Scientist: The target is a lysozyme from Gammaproteobacteria.

Target sequence: MSHAKKISNDFAPGPELYVRVRQGFVGQDSSLNRWCIENGVNRHSAMSCLKGVWNGPKGRALRQKIIEASGISN

Starting minibinder: PSFHERFFAKLEEVGLAEYAVAGFDVLMDSVFDGASKAQMFEAAKKAMNGDEEKGKKIFEAFIEALEESLAAEQ

Backbone model:
Amino acid sequence: MSHAKKISNDFAPGPELYVRVRQGFVGQDSSLNRWCIENGVNRHSAMSCLKGVWNGPKGRALRQKIIEASGISN
Amino acid sequence: PSFHERFFAKLEEVGLAEYAVAGFDVLMDSVFDGASKAQMFEAAKKAMNGDEEKGKKIFEAFIEALEESLAAEQ
Repeated sequence: MSHAKKISNDFAPGPELYVRVRQGFVGQDSSLNRWCIENGVNRHSAMSCLKGVWNGPKGRALRQKIIEASGISN
Repeated sequence: PSFHERFFAKLEEVGLAEYAVAGFDVLMDSVFDGASKAQMFEAAKKAMNGDEEKGKKIFEAFIEALEESLAAEQ
């Protein structure tokens, strides 16, 4: 319904997002680190974009991809 | 300290703290795209409006912070 149309705006980058994303992967019996290995993503890149310290166009795109993969946007 | 904290501290030491966020974004985007060190240096220089000295300092701080962060993972 209406709450599904704002997925990208619900998750401000920061330490809290980083924790929530890791929790999302744990809920899938996985981990952020495993996702990074499987997708060829450096874990420092993943952490930096989720915490918001890396916020260029590539960082913003990667952040959204990880959020969606973690399942927390569902 | 984390990778980005090392980088920001190094830029503060050389008086370039105001460029830390832009420099980090540009260099992280470049690394994510698979850029060579030469391409990363050019990207840092471009972000500094062609200022070669500032670009070099930002690039060197990034490489040093990265190397220190990788060594610390031992």

Colleague: All structures and outcomes here are computed predictions, not measurements, and real binding may differ.

Scientist: The first round puts p.Asp33Tyr into the binder's helix 2, where Asp33 lies against target Lys58 and forms a salt bridge with it. What happens?

Colleague: Predicted binding is much weaker than for the starting design, our template. No reliable pose emerges, probably because a neutral ring cannot replace the charge pairing.

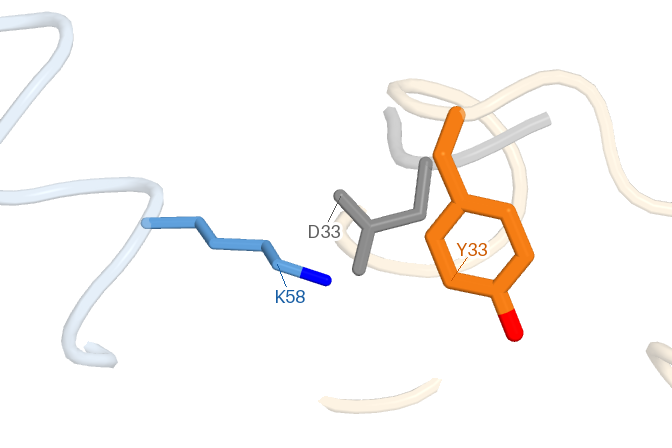
The p.Asp33Tyr mutation near target Lys58, with the old side chain gray, the new one orange and target residues blue. Here and below, any dashes link polar atoms that lie close in one sampled model; a bond that most other predictions lack is treated as absent in the text.

Scientist: What about p.Asp33Trp, replacing the same partner of target Lys58?

Colleague: The calculation strongly disfavors it and cannot place the binder with confidence. Both aromatics add bulk and remove the negative charge, and either effect could be responsible.

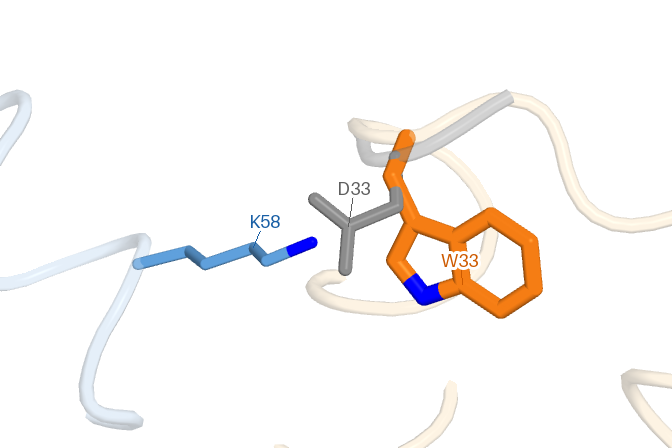
The p.Asp33Trp mutation beside target Lys58.

Scientist: The next round combines p.Phe32Asp and p.Asp33Ser. Next to that salt bridge, binder Phe32 rests against target Trp54, Lys58 and Leu62.

Colleague: This is a far poorer predicted binder, with no dependable pose. It presumably gives up both hydrophobic packing and charge pairing, though their costs cannot be separated.

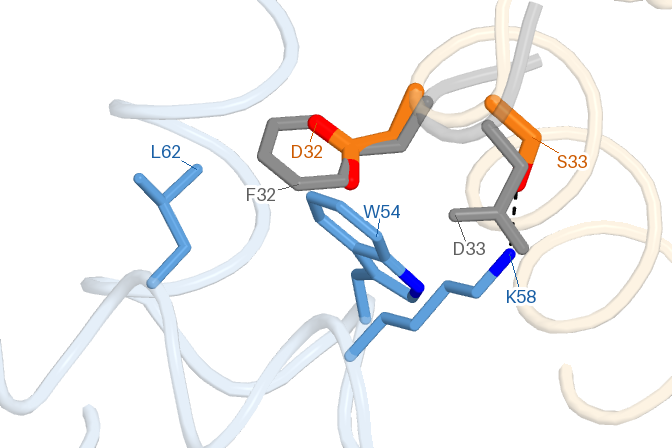
The p.Phe32Asp and p.Asp33Ser mutations with target Trp54, Lys58 and Leu62.

Scientist: Also in helix 2, Met28 touches target Ser45 and Trp54. How does p.Met28Leu fare?

Colleague: It is predicted to be harmful. Leucine keeps the contact with Trp54 but loses Ser45, perhaps because it is shorter and branched. Binder Asp29 gains a hydrogen bond to the backbone of target Gly59, and binder Glu73 packs against target His44, but these do not compensate.

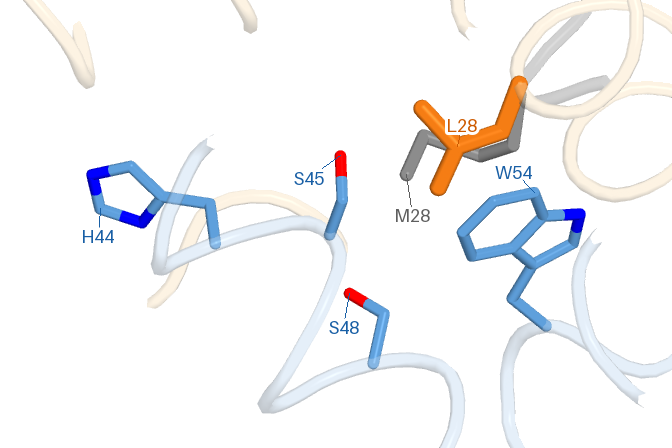
The p.Met28Leu mutation among target His44, Ser45, Ser48 and Trp54.

Scientist: Suppose p.Met28Leu comes with p.Glu73Thr. In helix 4, Glu73 makes a salt bridge with target Arg43 and a hydrogen bond to target His44.

Colleague: The pair is disfavored, so the starting design remains the template. The pose is uncertain. Threonine cannot form the salt bridge, but the leucine is already unfavorable alone, so threonine's share is unclear.

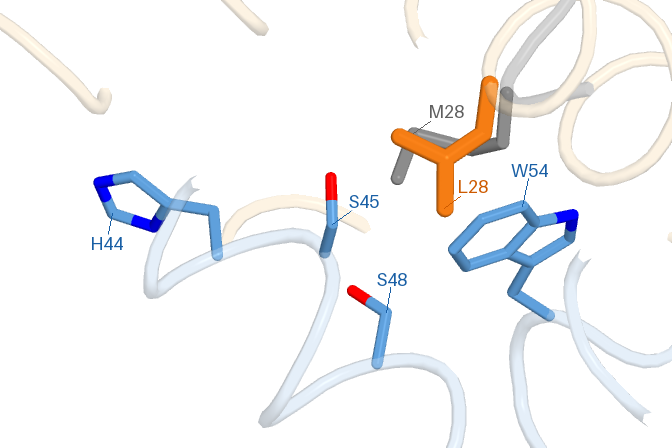
The p.Met28Leu mutation, with the variant laid onto the earlier pose, near target His44, Ser45, Ser48 and Trp54.

Scientist: Asp25, in helix 2, hydrogen-bonds to the backbone of target Asn55. What does p.Asp25Glu do?

Colleague: Predicted binding is stronger, and this becomes the template. Glu25 trades that hydrogen bond for packing against target Trp54. Its extra methylene may offer more reach while preserving the charge.

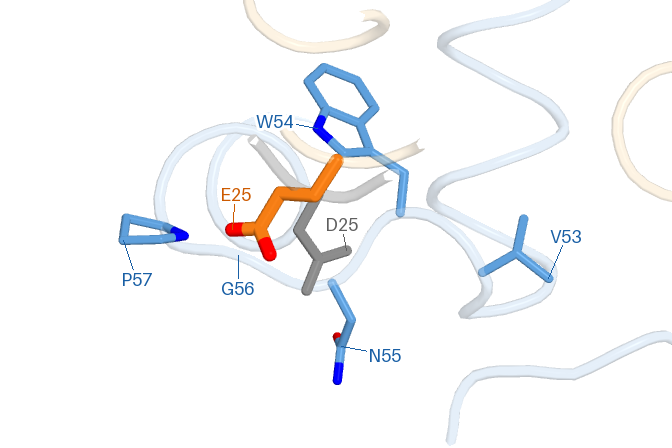
The p.Asp25Glu mutation beside target residues Val53 to Pro57.

Scientist: On that template come p.His4Leu and p.Glu25Met. His4, in helix 1, touches target Val53, while Glu25 lies against target Trp54.

Colleague: Together they are predicted to be very harmful, leaving no trustworthy pose. Both replace polar groups with hydrophobic ones, which may suit the backbone of this target loop poorly, but neither can be blamed individually.

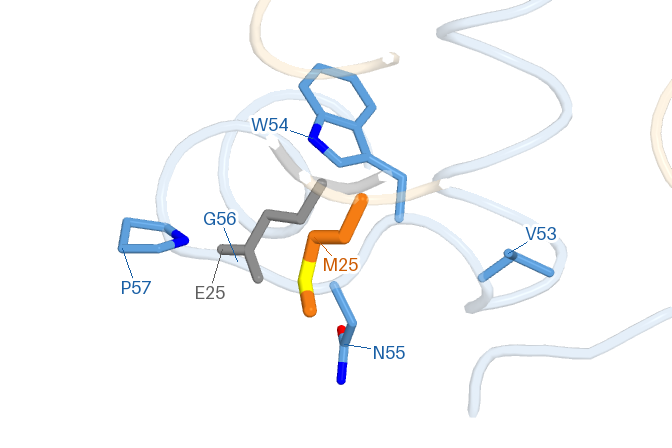
The p.Glu25Met mutation alongside target residues Val53 to Pro57.

Scientist: And p.Asp29Glu? Asp29, in helix 2, hydrogen-bonds to target Trp54 and leans on target Lys58.

Colleague: It is strongly disfavored by the calculation. Glu29 stays against Lys58 and gains a salt bridge with it, while binder Glu25 gains packing and a backbone hydrogen bond at target Asn55. However, the hydrogen bond to Trp54 disappears. That suggests the shorter side chain's geometry matters more than an added charge pair.

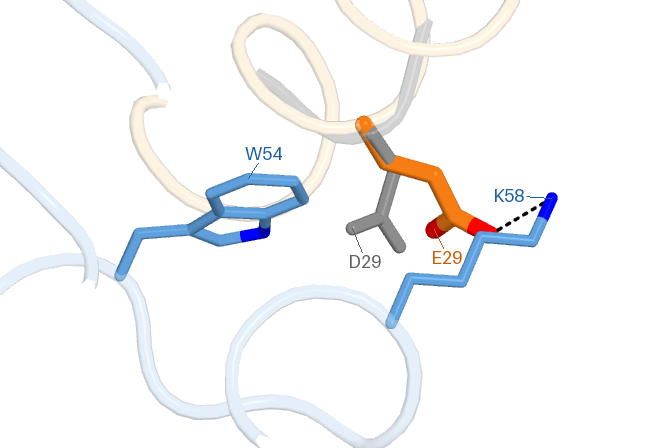
The p.Asp29Glu mutation with target Trp54 and Lys58.

Scientist: Another round pairs p.Asp29Asn, at that same site, with p.Asn49Lys, in a binder loop that has no steady hold on the target.

Colleague: The result is a better predicted binder, and both mutations enter the template. Asn29 keeps the hydrogen bond to target Trp54 and the packing against Lys58, and binder Glu25 now bonds to the backbone of target Gly56. Binder Lys49 makes no lasting contact. Position 29 seems to need aspartate's size more than its charge, although either mutation could supply the gain.

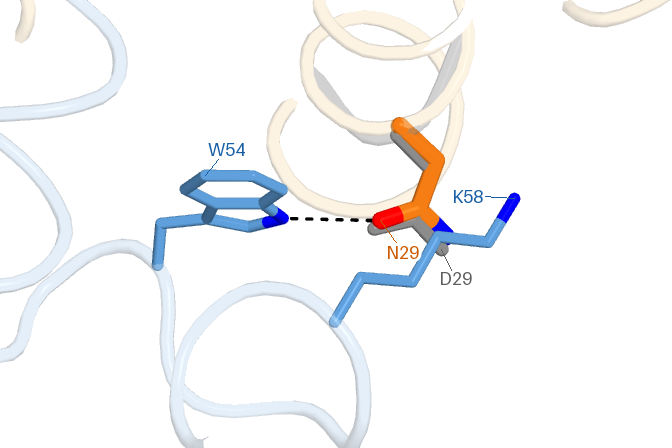
The p.Asp29Asn mutation next to target Trp54 and Lys58.

Scientist: In this template, Leu66 in helix 4 sits against target His44. What follows from p.Leu66Glu?

Colleague: The calculation favors it, and it is carried forward. Glu66 has no persistent contact with the target, so the contacts do not explain the improvement.

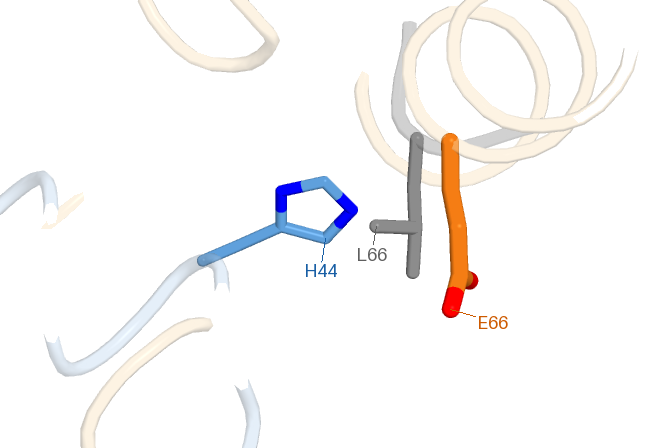
The p.Leu66Glu mutation near target His44.

Scientist: Binder Met28 now nestles against target His44, Ser45 and Trp54. How about p.Met28Trp?

Colleague: Predicted binding is weaker. Tryptophan keeps those partners and adds target Asn42, to which binder Glu66 also hydrogen-bonds. But binder Val31 loses its contact with Asn42, and binder Phe32 loses target Leu62. The large ring may gain its own packing at its neighbors' expense.

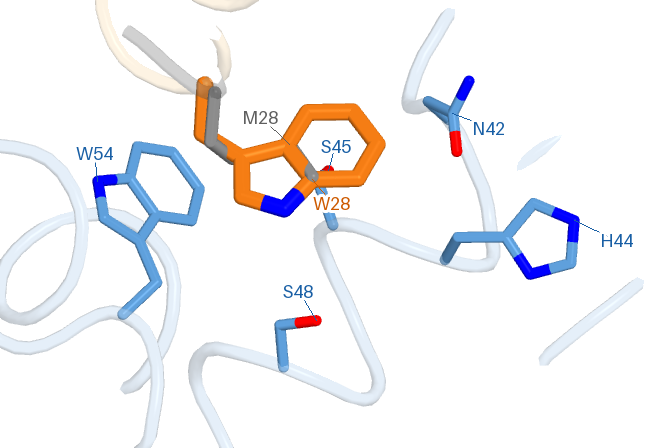
The p.Met28Trp mutation among target Asn42, His44, Ser45, Ser48 and Trp54.

Scientist: Next are p.His4Tyr and p.Glu25Asp together. His4 touches target Val53, and Glu25 bonds to the backbone of target Gly56.

Colleague: They make a poorer predicted binder. Tyr4 still touches Val53, while Asp25 keeps the Gly56 bond and adds packing and a hydrogen bond with target Trp54. Binder Leu70 also meets target His44. These contacts do not account for the decline, though it agrees with the earlier preference for glutamate at position 25.

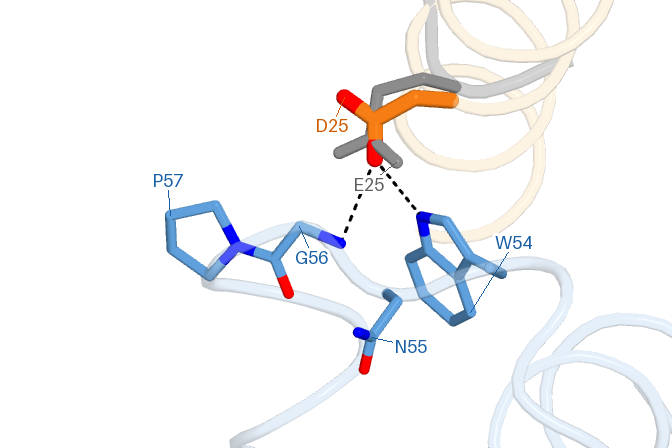
The p.Glu25Asp mutation beside target residues Trp54 to Pro57.

Scientist: What if p.Glu25Lys reverses the charge on that partner of target Gly56?

Colleague: Predicted binding is far weaker. The binder adopts a different pose, in which Lys25 has no stable target contact. Lysine's amine cannot accept a backbone hydrogen bond as a carboxylate can, which may contribute.

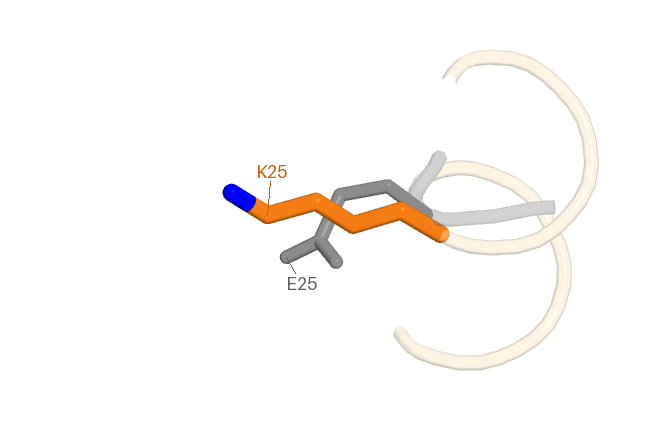
The p.Glu25Lys mutation, with the old binder laid onto the new pose and no target residue close enough to draw.

Scientist: And p.Met28Tyr, where methionine meets target His44, Ser45 and Trp54?

Colleague: It is heavily disfavored, and no convincing pose is found. With leucine and tryptophan also falling short, the site appears to prefer a flexible, unbranched chain.

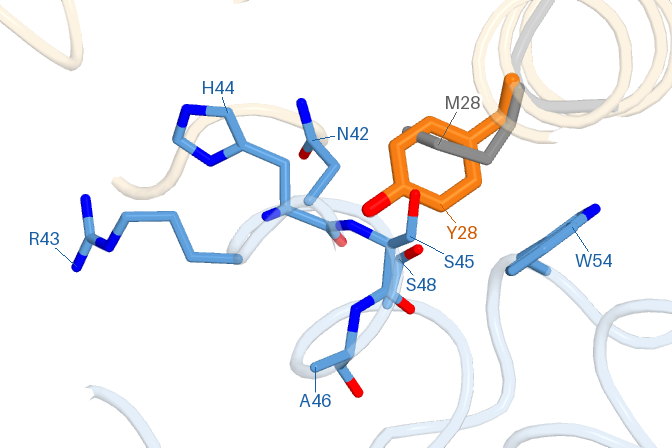
The p.Met28Tyr mutation, with the variant laid onto the earlier pose, near target Asn42 to Ala46, Ser48 and Trp54.

Scientist: Phe24, in helix 2, packs against target Ser48, Val53 and Trp54. What is expected of p.Phe24Arg?

Colleague: It is predicted to be very harmful, and the binder's placement becomes uncertain. A charged side chain is probably a poor substitute for a phenyl ring on this largely hydrophobic patch.

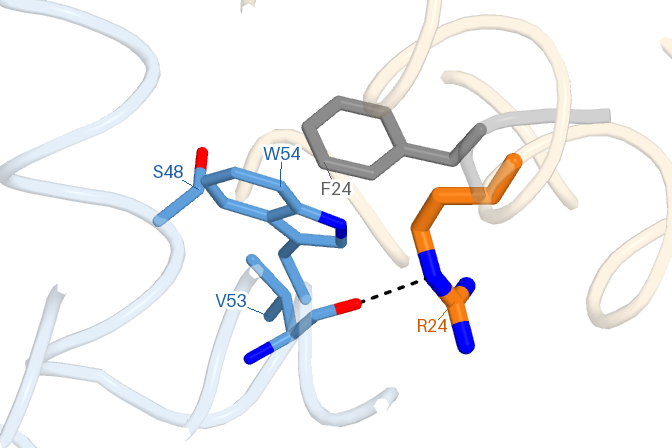
The p.Phe24Arg mutation with target Ser48, Val53 and Trp54.

Scientist: How does p.Glu25Phe fare, replacing the glutamate that bonds to the backbone of target Gly56?

Colleague: It gives a much poorer predicted binder. Phe25 rests against Gly56, but the hydrogen bond is gone. As with the other replacements here, this suggests a long acidic side chain suits the target loop best.

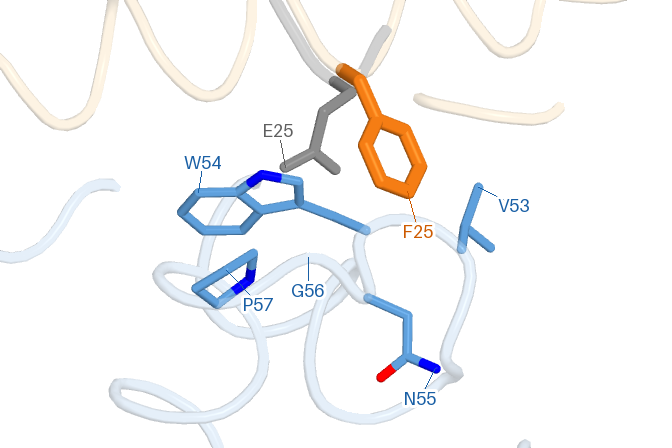
The p.Glu25Phe mutation alongside target residues Val53 to Pro57.

Scientist: Which design comes out best overall?

Colleague: The template carrying p.Asp25Glu, p.Asp29Asn, p.Asn49Lys and p.Leu66Glu. It is a far better predicted binder than the start, and its interface is modelled with confidence.

Its sequence is: PSFHERFFAKLEEVGLAEYAVAGFEVLMNSVFDGASKAQMFEAAKKAMKGDEEKGKKIFEAFIEAEEESLAAEQ

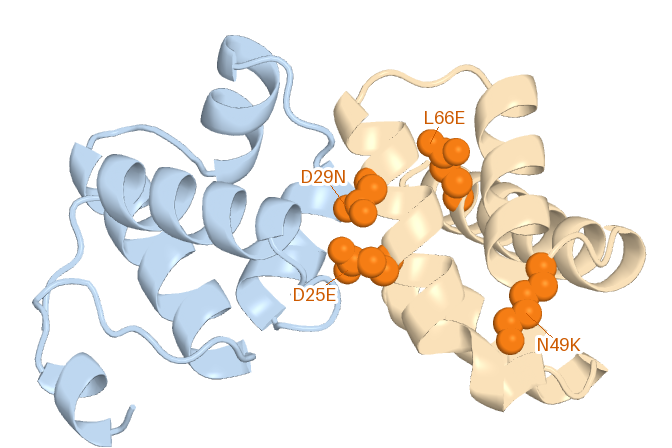
The whole final complex, with the target pale blue, the binder pale orange and side chains that differ from the start as orange spheres.

Scientist: So what does this target want from a binder?

Colleague: The predictions favor an interface carried by helix 2 and centered on target Trp54. Binder Phe24, Met28 and Phe32 supply hydrophobic packing around it, with flexible methionine preferred at 28. The polar positions appear sensitive to length: glutamate at 25 for the backbone of target Gly56, a short hydrogen-bonding residue such as asparagine at 29 for target Trp54, and aspartate at 33 for target Lys58.

Around this center, binder Phe3 touches target His44, binder His4 and Phe8 meet target Val53, binder Val31 meets target Asn42, and binder Glu73 pairs with target Arg43, though none of these is tested alone. Glutamate is favored over leucine at binder position 66, for reasons the contacts leave open.

The predictions argue against putting charges on the hydrophobic patch, aromatics at 33, leucine or large rings at 28, glutamate at 29, and lysine or phenylalanine at 25. Added contacts alone are a poor guide, since several variants gain them while predicted binding weakens.